# Side-chain substitutions in a minibinder against bacterial cytochrome c

The helical site on this bacterial cytochrome c posed a problem of mixed chemistry. Nonpolar and aromatic side chains, which favor burial, lay among charged ones, which need water or a polar partner. An 87-residue minibinder had to accommodate both on one surface.

Target sequence: MKKIICILLMSLPMSSYANEEKSAGVTALSPELRSLLSQEMLALQSGMMSLIPAIISGKWEAVATTAGKIKNSYILKQKLTKAQAKELHSLLPADFIKQDQQFHYLAGMLEHAAKAAKPELISFYYSRMTESCVSCHSSYATHKFPAFSKAEKTPDHDH

Starting binder sequence: DPTGRLYKIYKKQFKELGLEKVFKDAEKTAKKLAKEFKKEGASDDEQFKRALKVVDKLKKKYAKEVKGHKFLLMAAFFMLVEYYQQQ

Every structure and every change in binding described here was computed by a model judging predicted interfaces, and none was measured.

At the start, the binder met the target through helices 1, 3 and 4. Each trial made one or two substitutions in the template, meaning the best design so far, and was compared with it. Substituted residues always belonged to the binder.

## Trial 1: Isoleucine in place of Met79

With isoleucine in place of Met79, predicted affinity fell steeply. The methionine, on helix 4, had only grazed the target's Phe124, and the variant could not be placed reliably on the target. Isoleucine branches close to the backbone and may have fitted the helix badly, but so light a contact did not explain so large a loss. Methionine stayed.

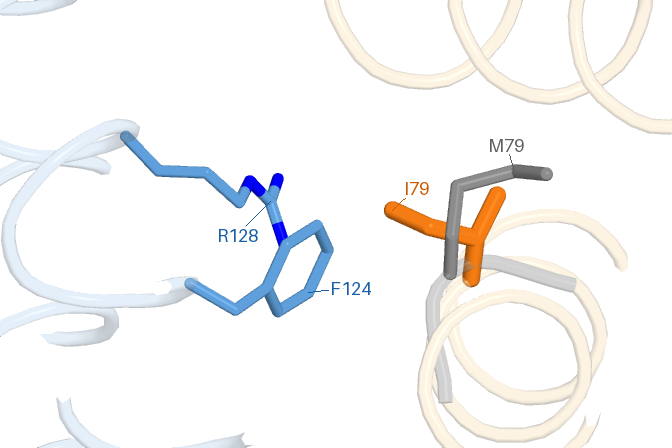
Isoleucine (orange) in place of the binder's Met79 (gray), with the target's Phe124 and Arg128 in blue. Each close-up shows one of several predicted models, with close polar atoms joined by dashes; only those that persist from model to model count as bonds in the text.

## Trial 2: Asparagine in place of Asp44, glutamate in place of Phe78

Asparagine in place of Asp44, together with glutamate in place of Phe78, made a far poorer predicted binder. Asp44 on helix 3 had rested against the target's Tyr105, and Phe78 on helix 4 against its Met109 and Leu121. The variant had no dependable binding geometry and was dropped. A charge facing that nonpolar patch was a plausible cause, although this trial could not separate the two substitutions.

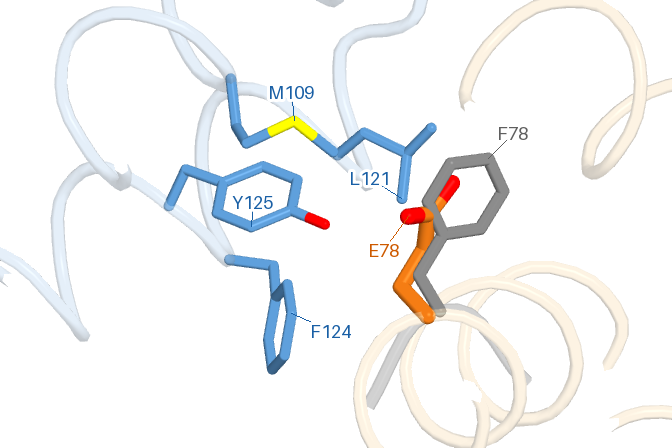
Glutamate in place of Phe78, with the variant overlaid on the template's pose beside the target's Met109, Leu121, Phe124 and Tyr125.

## Trial 3: Leucine in place of Met74

Leucine in place of Met74 came out behind in the prediction. The methionine on helix 4 had lain against the target's Glu120 and Leu121, whereas the leucine variant gave no trustworthy complex. A branched, less flexible nonpolar group may have been harder to fit beside the glutamate. The template was unchanged.

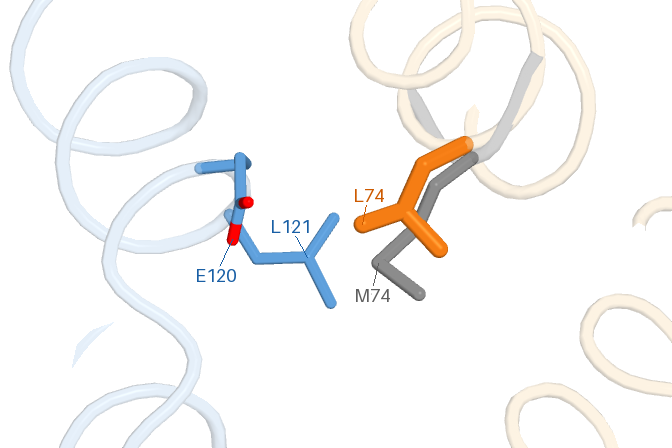
Leucine in place of Met74, near the target's Glu120 and Leu121.

## Trial 4: Lysine in place of Ala75

With lysine in place of Ala75, predicted affinity rose sharply. Both side chains met the target's Phe124 from helix 4, so no new partner accounted for the gain. Lysine has a long hydrocarbon stem, which may have covered the ring more fully than alanine's methyl group while leaving its charged tip in water. Lys75 joined the template.

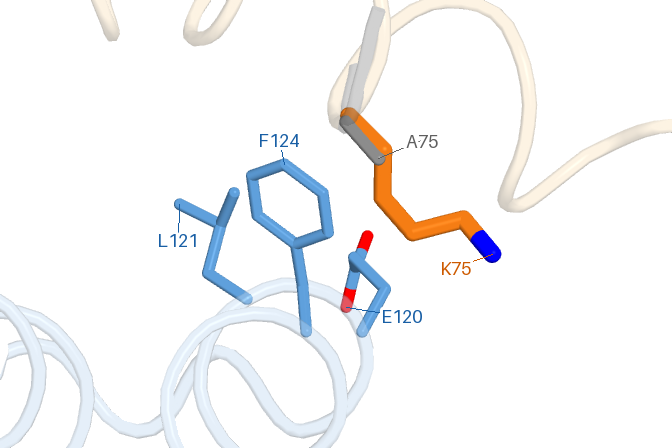
Lysine in place of Ala75, with the target's Glu120, Leu121 and Phe124.

## Trial 5: Proline in place of Ala63

Proline in place of Ala63 left predicted affinity about the same. Neither residue kept steady contact with the target from this part of helix 3. Elsewhere, the binder's Asp44 took over from Asp45 against the target's His112, and the binder's Phe48 lost touch with the target's Ala116. Proline often disturbs helices, yet these shifts carried no evident cost. Alanine was retained.

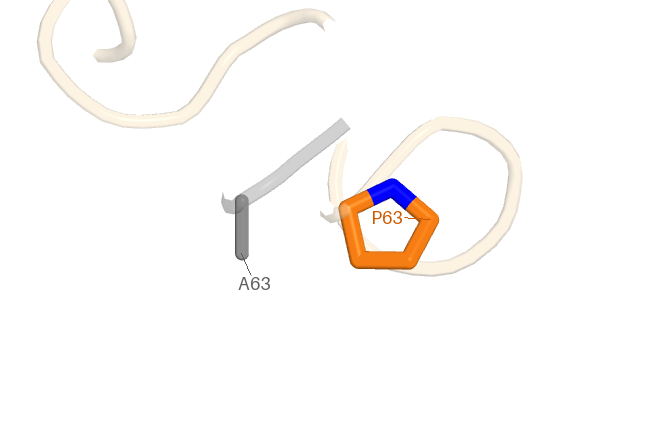
Proline in place of Ala63, with no target residue near enough to be drawn.

## Trial 6: Asparagine in place of Pro2

Asparagine in place of Pro2 came out roughly level in the prediction. The proline, at the start of helix 1, had no lasting target contact, and the asparagine merely brushed the target's Arg128. Such a glancing encounter probably added little, and it was not carried forward.

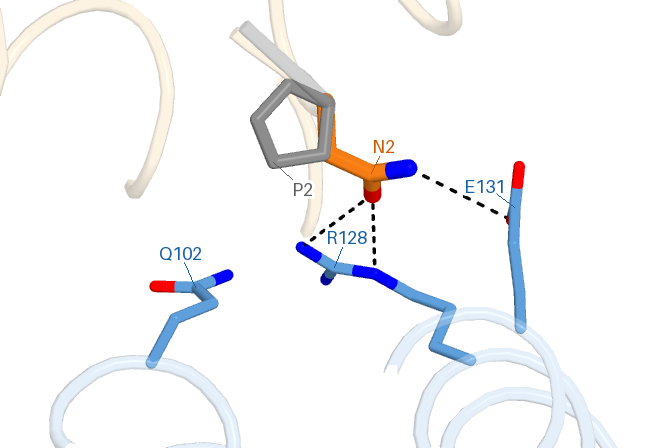
Asparagine in place of Pro2, with the target's Gln102, Arg128 and Glu131.

## Trial 7: Methionine in place of Phe71, glutamine in place of Glu82

Combining methionine in place of Phe71 with glutamine in place of Glu82, both on helix 4, gave a poorer predicted binder. Methionine leaned on the target's Glu120 as phenylalanine had. Glutamine kept the hydrogen bond to the target's Gln102 and the contact with its Tyr105 but, being neutral, lost the salt bridge to its Arg128. That loss was a likely contributor, though methionine could have shared the blame. Neither was kept.

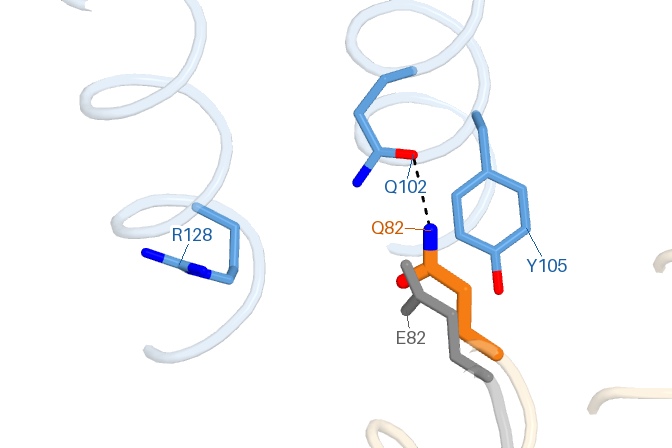
Glutamine in place of Glu82, with the target's Gln102, Tyr105 and Arg128.

## Trial 8: Serine in place of Met74

Serine in place of Met74 came out ahead in the prediction and entered the template. It gave up methionine's contact with the target's Leu121, but stayed against its Glu120 and formed a hydrogen bond there. The binder's Phe48 also parted from the target's Ala116. Taken with the leucine result, this suggested that a small polar group suited the neighboring carboxylate better than nonpolar bulk did.

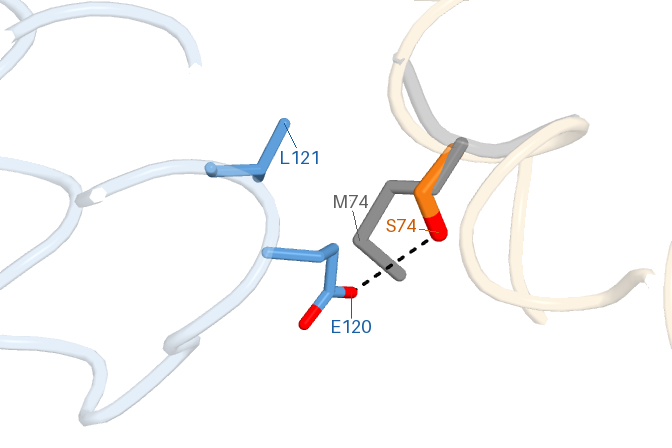
Serine in place of Met74, beside the target's Glu120 and Leu121.

## Trial 9: Arginine in place of Phe71, tryptophan in place of Phe78

With arginine in place of Phe71 and tryptophan in place of Phe78, predicted affinity fell a long way. Arginine added a salt bridge to the existing contact with the target's Glu120. Tryptophan reached the target's Met109 and Leu121, where this template's phenylalanine met only Leu121.

Meanwhile, the binder's Ser74 lost its hydrogen bond, and its Glu82 traded a hydrogen bond to the target's Gln102 for bonds to the target's Tyr105 and Tyr125. The larger ring may have displaced helix 4, but either substitution could have been responsible. New contacts did not guarantee a better fit, and the template stood.

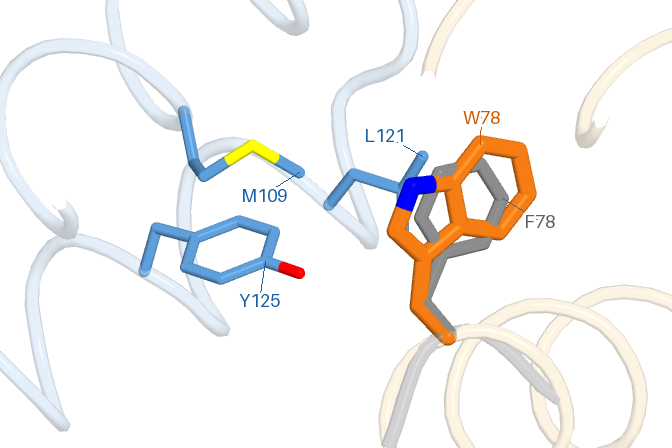
Tryptophan in place of Phe78, with the target's Met109, Leu121 and Tyr125.

## Trial 10: Arginine in place of Tyr10

Arginine in place of Tyr10 produced a poorer predicted binder. The tyrosine on helix 1 had lain against the target's Phe124, while arginine instead formed a salt bridge with the target's Asp158. The binder's Glu82 also lost contact with the target's Tyr105. An ion pair near a possibly mobile chain end seemed a poor exchange for aromatic packing. Tyrosine remained.

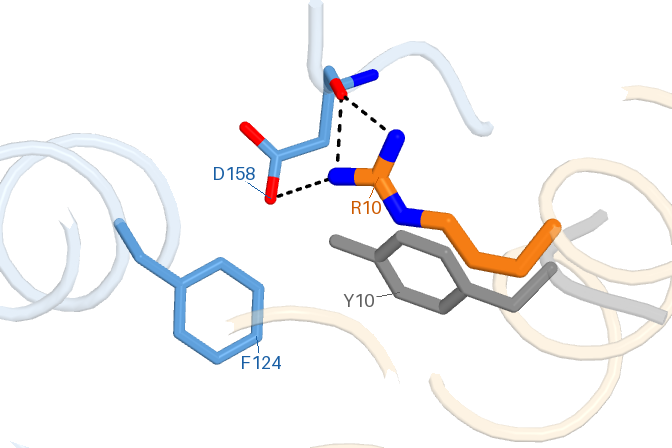
Arginine in place of Tyr10, with the target's Phe124 and Asp158.

## Trial 11: Serine in place of Asp44

Serine in place of Asp44 made little difference to predicted affinity and was not adopted. The aspartate had only skimmed the target's Tyr105 and His112, and serine formed a hydrogen bond to that histidine. However, the binder's Ser74 lost both its hydrogen bond and its packing with the target's Glu120. The changes may have cancelled, or each may have mattered little.

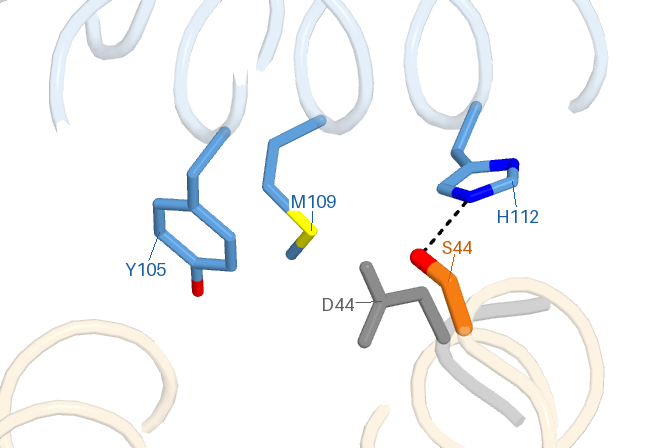
Serine in place of Asp44, near the target's Tyr105, Met109 and His112.

## Trial 12: Serine in place of Phe71, leucine in place of Met79

Serine in place of Phe71, paired with leucine in place of Met79, yielded a better predicted binder, and both passed into the template. Ser71 maintained the contact with the target's Glu120. Leu79 lightly touched the target's Phe124, as methionine had, and also its Arg128. These contacts neither explained the gain nor assigned it to one substitution.

The binder's Ser74 lost its hydrogen bond and packing with the target's Glu120, so that bond appeared dispensable. Leucine's acceptance where isoleucine had fared badly hinted that the position of the branch mattered, although the templates differed.

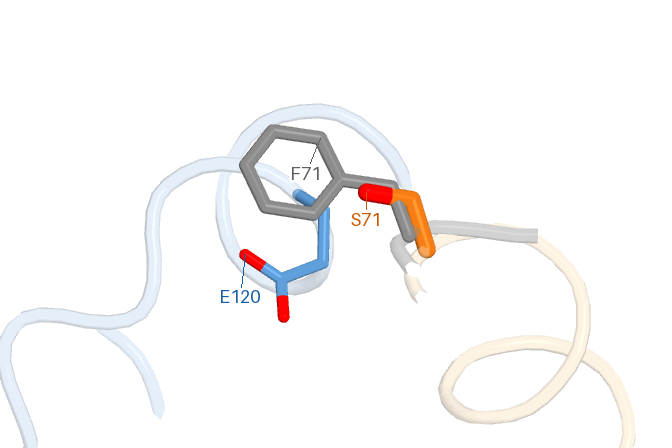
Serine in place of Phe71, beside the target's Glu120.

## Trial 13: Asparagine in place of Asp45, alanine in place of Phe48

The variant with asparagine in place of Asp45 and alanine in place of Phe48, both on helix 3, came out far behind in the prediction. Asparagine stayed against the target's His112 and added a hydrogen bond to it. Phe48 had spanned the target's Met109, His112 and Ala113, but alanine reached only the histidine. Losing the ring probably outweighed both that bond and a new contact between the binder's Phe78 and the target's Tyr125, though alanine was not tested alone. The pair was discarded.

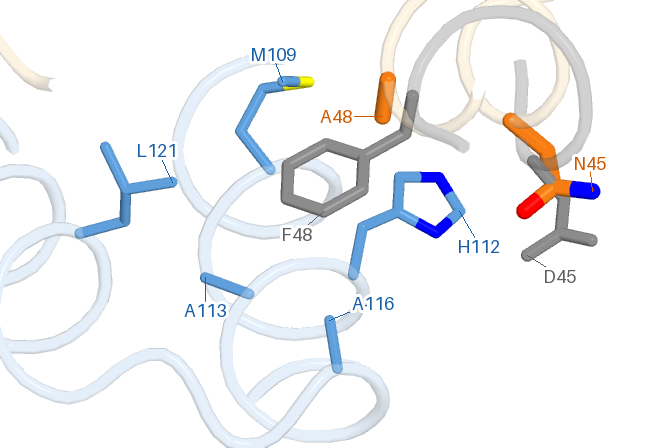
Alanine in place of Phe48 and asparagine in place of Asp45, with the target's Met109, His112, Ala113, Ala116 and Leu121.

## Trial 14: Glutamate in place of Asp45

With glutamate in place of Asp45, predicted affinity held about steady. Either acid rested on the target's His112, suggesting that the extra methylene group was tolerated but offered nothing new. The template kept aspartate.

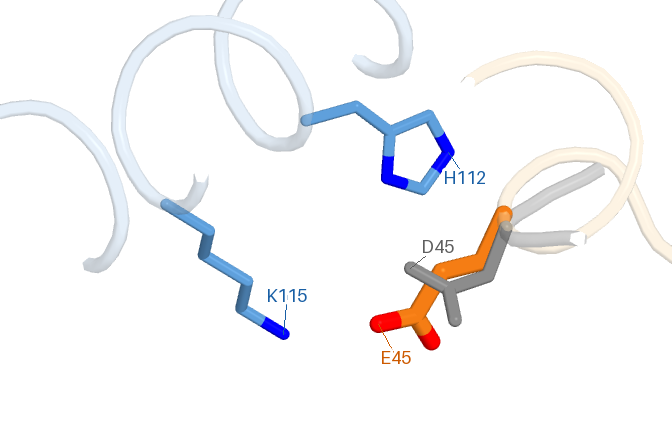
Glutamate in place of Asp45, with the target's His112 and Lys115.

## Trial 15: Glutamate in place of Phe78

Glutamate in place of Phe78, this time alone, came out behind in the prediction. It preserved contact with the target's Leu121 and gained a hydrogen bond to its Tyr125, but no longer reached its Met109. The bond apparently could not repay the cost of replacing a ring with a charge on a nonpolar surface. Phenylalanine stayed.

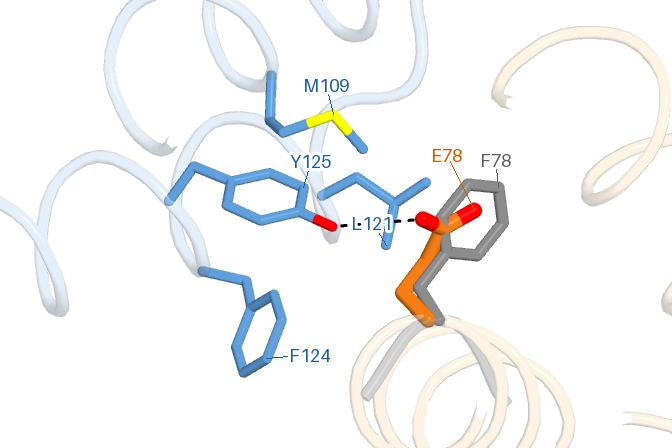
Glutamate in place of Phe78, among the target's Met109, Leu121, Phe124 and Tyr125.

## Trial 16: Aspartate in place of Glu82

With aspartate in place of Glu82, predicted affinity fell. The shorter acid retained the salt bridge to the target's Arg128 and the packing against its Tyr105, but its hydrogen bond moved from the target's Gln102 to that tyrosine. The binder's Pro2 newly met the target's Glu131. Reach, as well as charge, seemed to matter at position 82, and glutamate was kept.

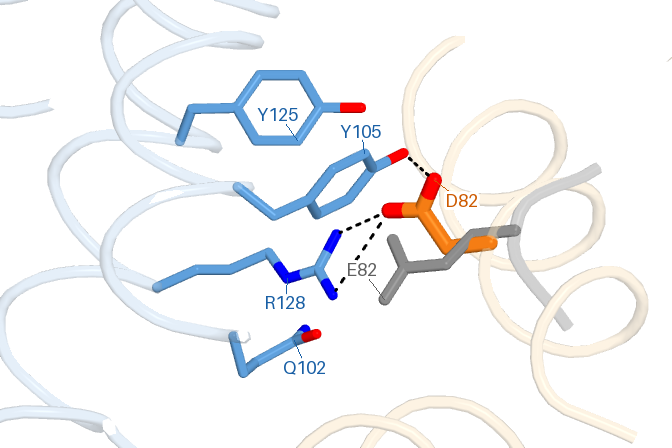
Aspartate in place of Glu82, with the target's Gln102, Tyr105, Tyr125 and Arg128.

## The final design and what the predictions favored

The best design was the template from trial 12, with serine in place of Phe71 and of Met74, lysine in place of Ala75 and leucine in place of Met79, all on helix 4. It was a far better predicted binder than the start, and its interface was modelled with confidence.

Final binder sequence: DPTGRLYKIYKKQFKELGLEKVFKDAEKTAKKLAKEFKKEGASDDEQFKRALKVVDKLKKKYAKEVKGHKSLLSKAFFLLVEYYQQQ

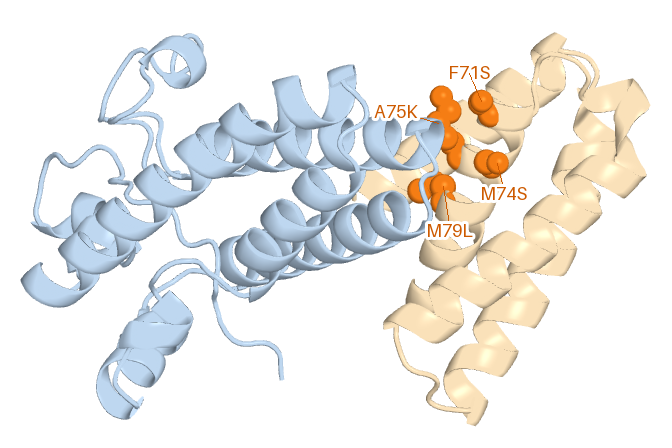
The whole final complex, with the target in pale blue, the binder in pale orange and the side chains that differ from the start as orange spheres.

The predictions favored a binder that covered the target's nonpolar surface. Phenylalanine at binder position 48 spanned the target's Met109, His112 and Ala113, and phenylalanine at 78 covered its Met109 and Leu121. The target's Phe124 was best served by tyrosine at binder position 10 and the long side chain of lysine at 75.

Among polar contacts, they favored glutamate at binder position 82, able to reach both Gln102 and Arg128 on the target. Near the target's Glu120, a small serine was preferred at binder position 74, while serine at 71 and leucine at 79 were supported only as a pair. Either acid served at 45. The binder's Arg5 paired with the target's Glu131 and the binder's Leu52 lay against the target's Lys118, but neither was varied.

The predictions argued against isoleucine at binder position 79, leucine at 74, a shorter acid at 82 and a charge at 10 or 78. Variants that shrank Phe48 or enlarged Phe78 also fared badly, each alongside another substitution. Wherever the rings at 10, 48 or 78 were removed, a new hydrogen bond or salt bridge failed to restore predicted affinity.